# Side-chain swaps in a minibinder directed at a Cupriavidus NUDIX hydrolase

A tyrosine on a loop of the target, a NUDIX hydrolase from Cupriavidus, was the landmark of the site examined here. The starting design, a 69-residue minibinder, gathered side chains from its second and third helices around this ring, while the loop between those helices faced a largely basic patch. Every structure and every effect on binding described below was predicted by computation, not measured.

Target sequence: MTIVKRSAGLVVMRQFGDQWCCLVLRAYRNWDFPKGQPEPGEELLQAALRETKETGLSVPELPWGEDYRETEPYSKGKVVRLYIALSRQGDVTLPVSAEFGRPEHHEFRWVPLDRAQELLPPRFWPMLGWAQAGGAGAG

Starting binder sequence: DLDERLERAHDEGWREVEAAGYSARDNERLFIHRVIDVALIAMGNNLDRDEIRRLERRAKARALARLAQ

Backbone model:
Amino acid sequence: MTIVKRSAGLVVMRQFGDQWCCLVLRAYRNWDFPKGQPEPGEELLQAALRETKETGLSVPELPWGEDYRETEPYSKGKVVRLYIALSRQGDVTLPVSAEFGRPEHHEFRWVPLDRAQELLPPRFWPMLGWAQAGGAGAG
Amino acid sequence: DLDERLERAHDEGWREVEAAGYSARDNERLFIHRVIDVALIAMGNNLDRDEIRRLERRAKARALARLAQ
Repeated sequence: MTIVKRSAGLVVMRQFGDQWCCLVLRAYRNWDFPKGQPEPGEELLQAALRETKETGLSVPELPWGEDYRETEPYSKGKVVRLYIALSRQGDVTLPVSAEFGRPEHHEFRWVPLDRAQELLPPRFWPMLGWAQAGGAGAG
Repeated sequence: DLDERLERAHDEGWREVEAAGYSARDNERLFIHRVIDVALIAMGNNLDRDEIRRLERRAKARALARLAQ
């Protein structure tokens, strides 16, 4: 499979009581992680951090450093690279797009990882498994 | 070919939402929202944000053209 496009994002984790949740964003019927394509000259981790910062969160901790997982290729050779990040505090905001005069995302949620699987497309399900193992095996 | 699929999904969404009795003139934002929801279903909910932006731009341009008539 020829890789045509690689986007980068974060599985942003936060603990609510004893439960680990991740941040998911909805645009129309589509749920996603904070992610986007790199700008010219931008490394993938930088792109992931920039896209997450647009949700109003400060630069999150990276407990796995630069370790990552990528989706299987989909939709004509697209791949998403995801890093795991921790966010302890801070409110998520959905900034208004200058182009459309409204937020690009309609909703955000902090959802338990097993419930995130119900919302996210199947291509992200291995990433949720990795995030759960990462929380248990953080080194 | 992705571009042709996106255009077909947009057209399907537009046609279906009009057939359901909605009008871009009455409520542009709601109309476009419904068109994109149908287009996303037609594409198997397998679109990224950049493709959704493309659908939004296409639907907005078409709605503006209808308003100018």

At each step, a script made swaps in the best binder so far, called the parent.

## 1. N45R+D48Y

Both swaps lay in the binder's connecting loop, where N45 grazed target R29, N30, P121 and R123, and D48 formed a salt bridge with target K78. In the presence of N45R+D48Y, predicted binding appeared greatly diminished. The variant could not be placed reliably on the target. Losing the charge pair was a plausible cause, though the added arginine may also have mattered.

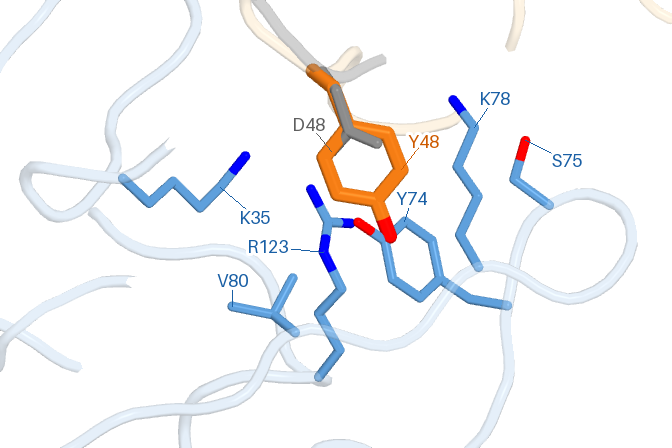
D48Y, with the variant laid onto the parent's pose, showing the old side chain in gray, the new one in orange and target residues including K35, Y74, K78 and R123 in blue. Each close-up shows one of several predicted models, with close polar atoms joined by dashes; the text follows the consensus of the predictions, so the two can differ.

## 2. D37H+R49E

In helix 2, D37 lay against target R29 and hydrogen-bonded to its backbone; in helix 3, R49 formed salt bridges with target E51 and E104. Swapping in D37H+R49E was predicted to leave a weaker binder. H37 still bonded to target R29, while E49 paired with target K35 but sat close to the acidic D32 and E104. Repulsion there may have outweighed the new bridge, and binder H33 also lost contact with target H106.

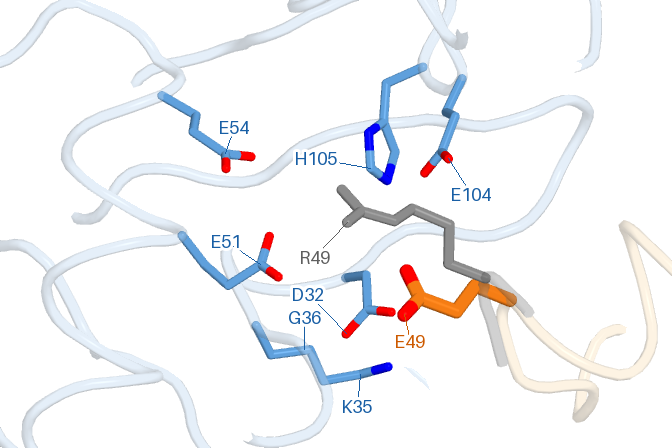
R49E among target D32, K35, E51 and E104.

## 3. N45V+D50H

Loop residue N45 made only glancing contact, whereas D50 in helix 3 paired with target K5 and hydrogen-bonded to target Q37. The N45V+D50H variant's computed affinity sank far below the parent's. No dependable model of the complex emerged. A mostly neutral histidine would be a poor partner for lysine, but a branched valine might equally have strained the loop.

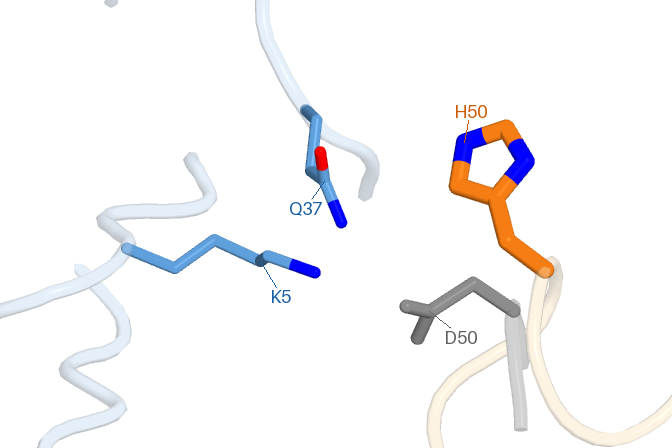
D50H beside target K5 and Q37.

## 4. N45D+D48R

This step put an acid at the lightly engaged loop position 45 and reversed the charge of D48, the partner of target K78. With N45D+D48R present, modelled binding appeared sharply reduced. The binding geometry was left uncertain. Arginine was probably unwelcome beside the lysine, and an acid elsewhere in the loop did not appear to compensate.

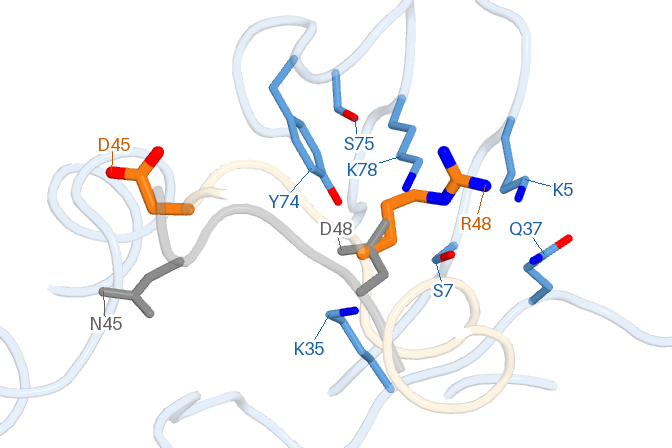
N45D+D48R laid onto the parent's pose, with target K5, K35, Y74 and K78.

## 5. I36V+D48Y

I36, which rested on target Y28 from helix 2, was shortened, and tyrosine again replaced the loop aspartate facing target K78. Swapping in I36V+D48Y was expected to give a much weaker binder. The model offered no trustworthy arrangement. Since D48Y had now fared badly with different companions, it was the likelier cause, although it was never tested alone.

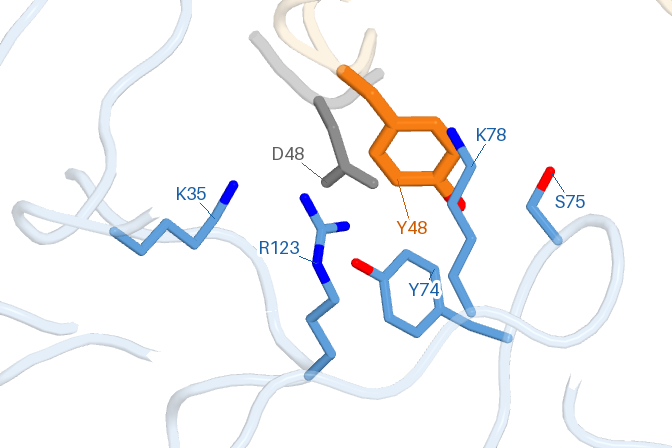
D48Y with target K35, Y74, S75, K78 and R123.

## 6. R29F+E51L

The binder's R29, in helix 2, sat near the like-charged target R102, and its E51, in helix 3, formed a salt bridge with target K78. The R29F+E51L variant's predicted affinity fell far below the parent's. Its position on the target was too uncertain to assign contacts. Any relief of repulsion was apparently outweighed by the lost bridge, a poorly tolerated aromatic ring, or both.

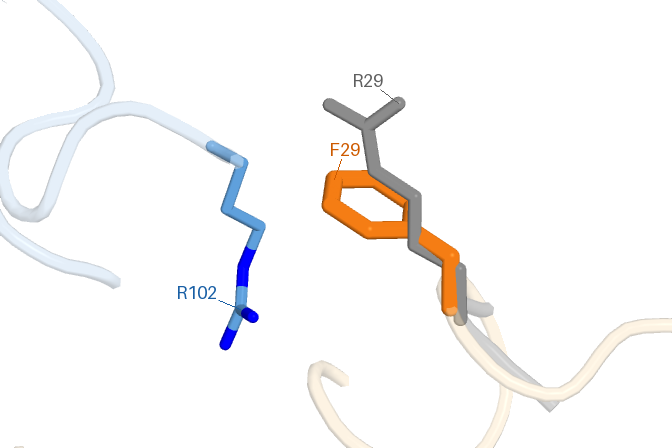
R29F laid onto the parent's pose, near target R102.

## 7. R49Q+E56F

Both swaps fell in helix 3. R49 bridged to target E51 and E104, while E56 hydrogen-bonded to target Y28, touched that ring and F100, and paired with R102. In the presence of R49Q+E56F, predicted binding appeared enhanced, and the variant became the parent.

Q49 hydrogen-bonded to target E104, binder F56 and R53 lay against target F100, and binder D50 gained a bridge to target K78. Either the aromatic contact or the smaller, neutral side chain at 49 could have improved the seating of the helix; this step did not separate them.

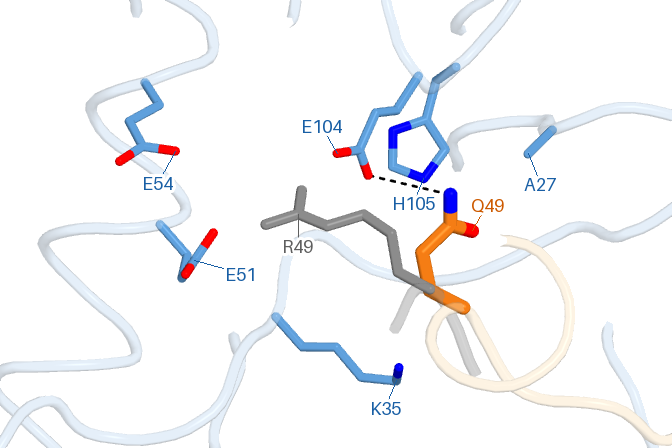
R49Q with target K35, E51, E104 and H105.

## 8. L2Q+N46D

In the new parent, L2 of helix 1 leaned on target K76, and loop residue N46 hydrogen-bonded to target R123. Swapping in L2Q+N46D was computed to weaken binding. Q2 bonded to the backbone of target S75, and D46 bridged to target R123 while also reaching Y74, S75 and K78. However, binder D48 lost its hydrogen bond to target Y74, and binder H33 left target H106. The new polar contacts may not have repaid these losses and that of the leucine's packing.

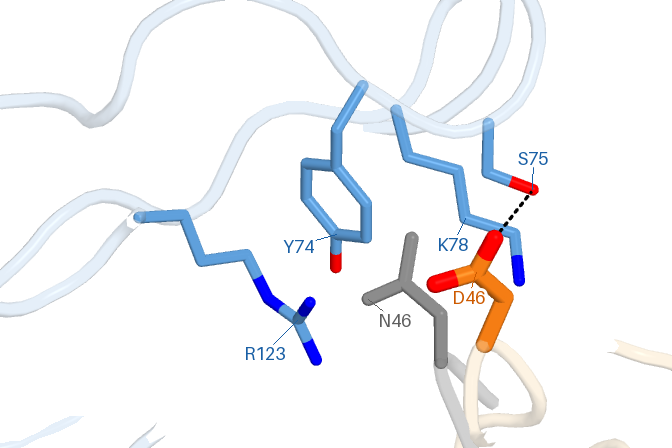
N46D with target Y74, S75, K78 and R123, the parent laid onto the variant's pose.

## 9. Q49R+R57Y

In helix 3, Q49, hydrogen-bonded to target E104, reverted to arginine, and R57, paired with target E99, became tyrosine. The Q49R+R57Y variant's modelled affinity dropped far beneath the parent's. No credible docked structure was obtained. Because the starting design had accommodated R49, suspicion fell more on R57Y and the loss of its salt bridge.

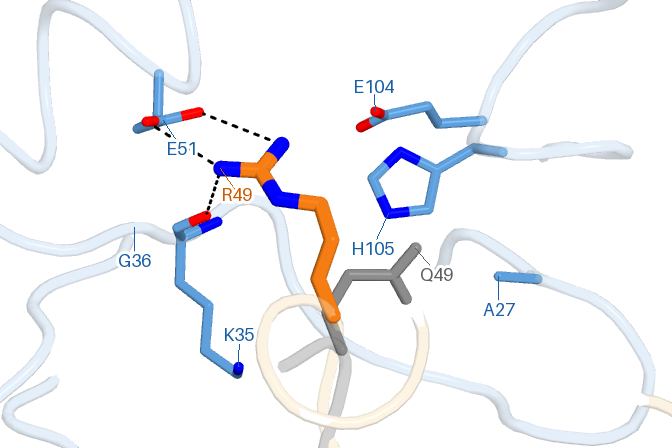
Q49R among target K35, E51, E104 and H105.

## 10. D3N+D48I

D3 in helix 1 formed a salt bridge with target K76. Loop residue D48 now paired with target K35 and both touched and hydrogen-bonded to Y74, despite the nearby target acid D32. With D3N+D48I in place, computed binding appeared severely diminished. The complex could not be modelled with confidence. Both swaps removed an acid from a lysine partner, which probably cost electrostatic attraction.

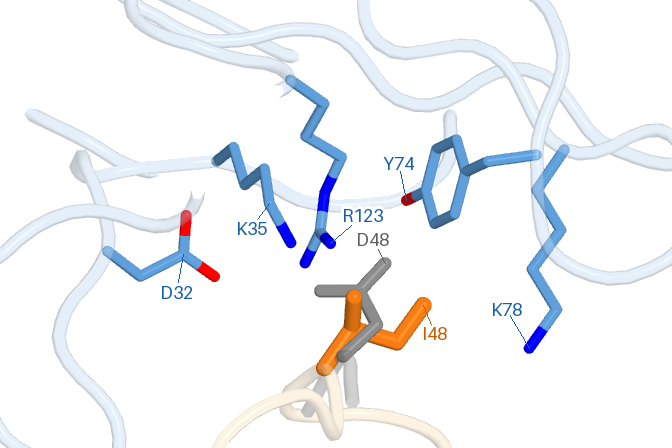
D48I with target D32, K35, Y74, K78 and R123.

## 11. D48E+Q49H

The loop acid facing target K35 and Y74 was lengthened by a methylene, and histidine replaced the adjacent glutamine bonded to target E104. Swapping in D48E+Q49H was predicted to leave a far weaker binder. Yet E48 kept the old contacts and added target R123 and K78, while H49 kept the hydrogen bond and rested on target E104 and H105. The contacts did not explain the loss, but conserving the charge at 48 was no guarantee of a good outcome.

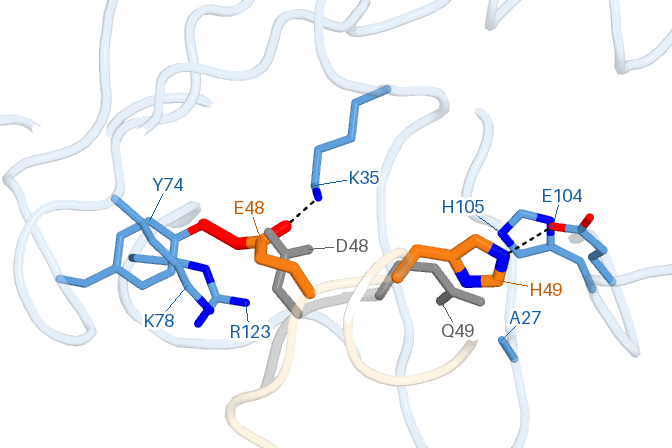
D48E+Q49H with target K35, Y74, K78, E104, H105 and R123.

## 12. N46D+F56E

Loop residue N46, bonded to target R123, became aspartate, and F56, lying on target F100 from helix 3, reverted to glutamate. The N46D+F56E variant's predicted affinity stayed about level with that of the parent, which was retained. D46 only brushed the target, while E56 kept contact with target F100 and recovered its links to Y28 and R102. Unless these swaps offset each other, the result pointed to R49Q as the source of the gain in step 7, and to L2Q as the liability in step 8.

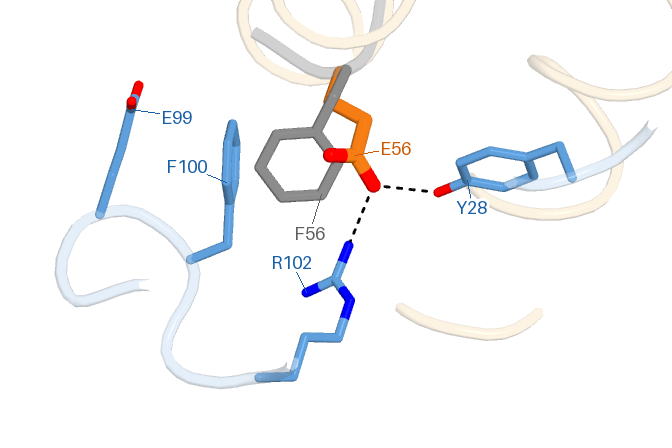
F56E beside target Y28, E99, F100 and R102.

## 13. D1N+R53K

The binder's N-terminal D1 scarcely reached target K76, whereas R53 in helix 3 lay on target F100 and bridged to E104. In the presence of D1N+R53K, modelled binding appeared much diminished. N1 remained marginal and K53 kept both partners, although binder D48 lost its packing against target Y74. Arginine's flat guanidinium group may have suited a ring and a carboxylate better than lysine's amine, but the contacts hardly accounted for so large a drop.

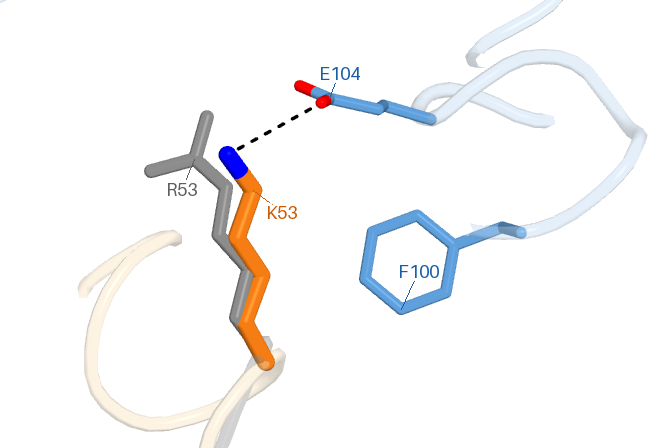
R53K with target F100 and E104.

## 14. R29Y+I36L

In helix 2, binder R29 stood near target R102, and I36 rested on target Y28. Swapping in R29Y+I36L was expected to weaken binding greatly. Y29 settled against target F100 and G101, L36 stayed on Y28, and binder Q49 lost its bond to target E104. The cause was unclear, though the result echoed steps 5 and 6: an aromatic ring at 29, or the loss of isoleucine's shape at 36, may have been poorly tolerated.

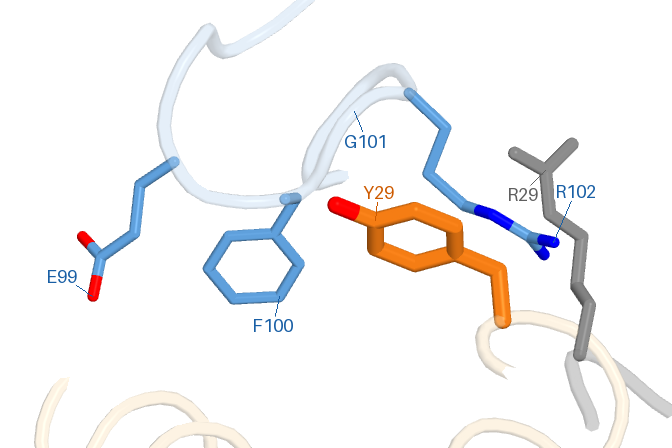
R29Y with target E99, F100, G101 and R102.

## 15. R25D+L40S

R25, in the loop before helix 2, had no persistent target contact, and L40, within that helix, lay against target R29. The R25D+L40S variant's predicted affinity rose far above the parent's, and both swaps were carried forward.

S40 still touched target R29 and added a hydrogen bond to target N30. Binder N45 now bonded to target R29, while binder N46 gained a backbone bond to target N30 and contact with P121. The earlier bonds from N46 to target R123 and from Q49 to target E104 were lost. The small serine plausibly let the connecting loop settle closer, although a longer-range effect of the charge reversal at 25 could not be excluded.

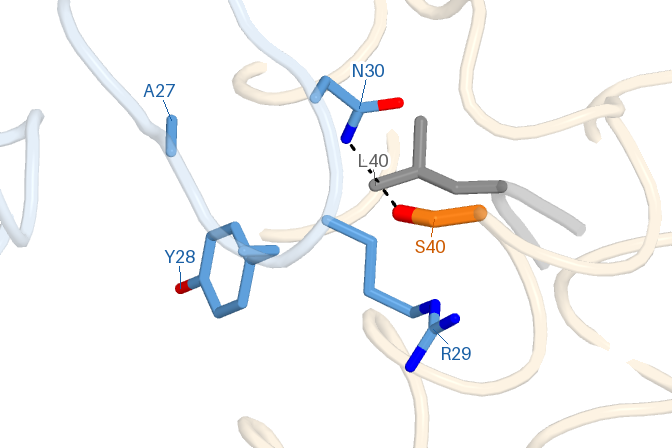
L40S with target A27, Y28, R29 and N30.

## 16. L2Q+D48L

L2 in helix 1 rested on target K76, and loop residue D48 now bridged to target K35 and K78 while hydrogen-bonding to Y74. With L2Q+D48L present, computed binding appeared greatly reduced. Q2 only skimmed K76, and L48 touched Y74 and K78 without any polar bonds. Binder N45 and N46 also lost their contacts with target R29 and P121, respectively. A hydrocarbon between lysines probably left their charges uncompensated.

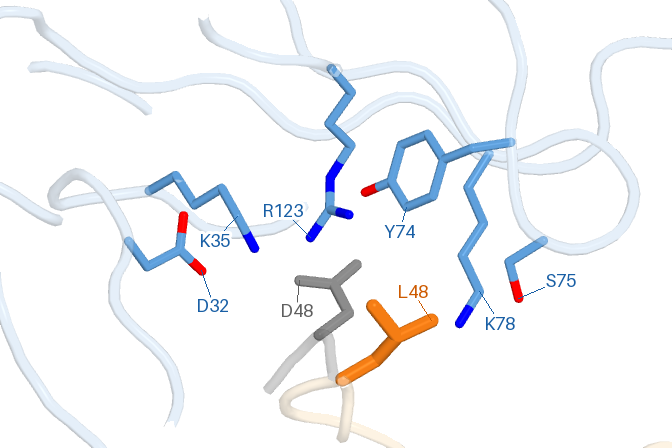
D48L among target D32, K35, Y74, K78 and R123.

## 17. L2K+I41W

Lysine replaced the helix 1 leucine lying on target K76, and tryptophan replaced I41, which met target R29 from helix 2. Swapping in L2K+I41W was predicted to leave a weaker binder. K2 hydrogen-bonded to target S75 instead, and W41 stayed on target R29, but binder N45 lost its bond to that arginine and binder N46 lost contacts with target P121 and R123. The bulky indole may have displaced the loop, or the missing leucine contact may have been responsible.

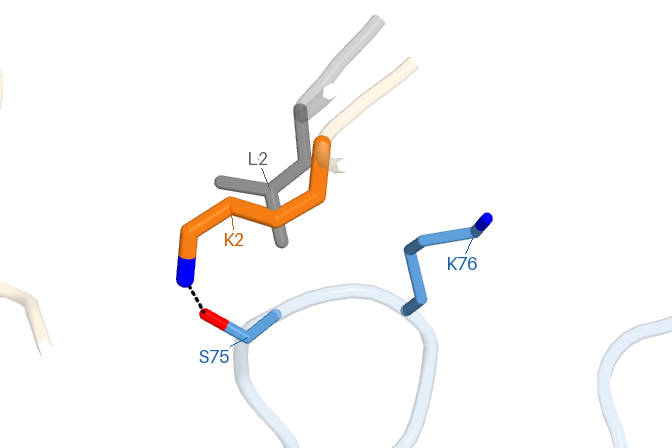
L2K beside target S75 and K76.

## The best design and what the target favored

The best design came from step 15. It carried R25D+L40S+R49Q+E56F and was predicted to bind far better than the starting design.

Final binder sequence: DLDERLERAHDEGWREVEAAGYSADDNERLFIHRVIDVASIAMGNNLDQDEIRRLFRRAKARALARLAQ

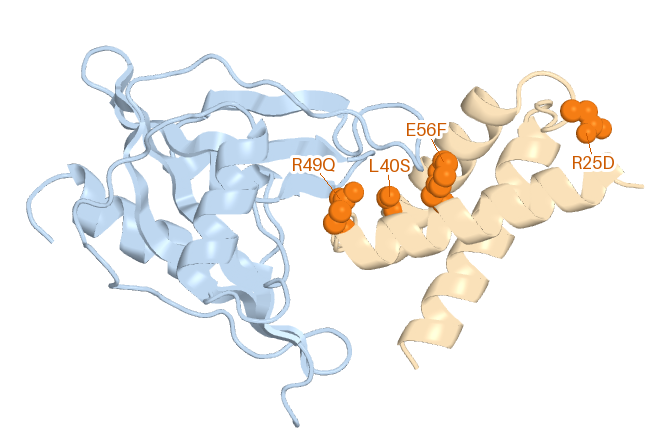
The whole final complex, with the target in pale blue, the binder in pale orange and the side chains that differ from the start as orange spheres.

The predictions favored a binder that matched the target's distribution of charge. Aspartate at 48 met target K35, K78 and Y74, supported by acids at 50 and 51 facing target K5 and K78. Arginines at 53 and 57 answered target E104 and E99, and binder L2 and D3 engaged target K76. Around target Y28, the models kept histidine at 33 and isoleucines at 36 and 52, with another isoleucine at 41 on target R29.

The predicted gains came with a small hydrogen-bonding residue at 40, beside target N30, introduced together with an acid at 25, and with a neutral glutamine at 49. Position 56, on target F100, appeared to accept phenylalanine or glutamate. The predictions disfavored every variant that replaced D48, even with glutamate, as well as those with an aromatic residue at 29, a polar one at 2, tryptophan at 41, lysine at 53, or no charge at 50, 51 or 57. Because swaps always came in pairs, these preferences remained inferences, best supported at position 48.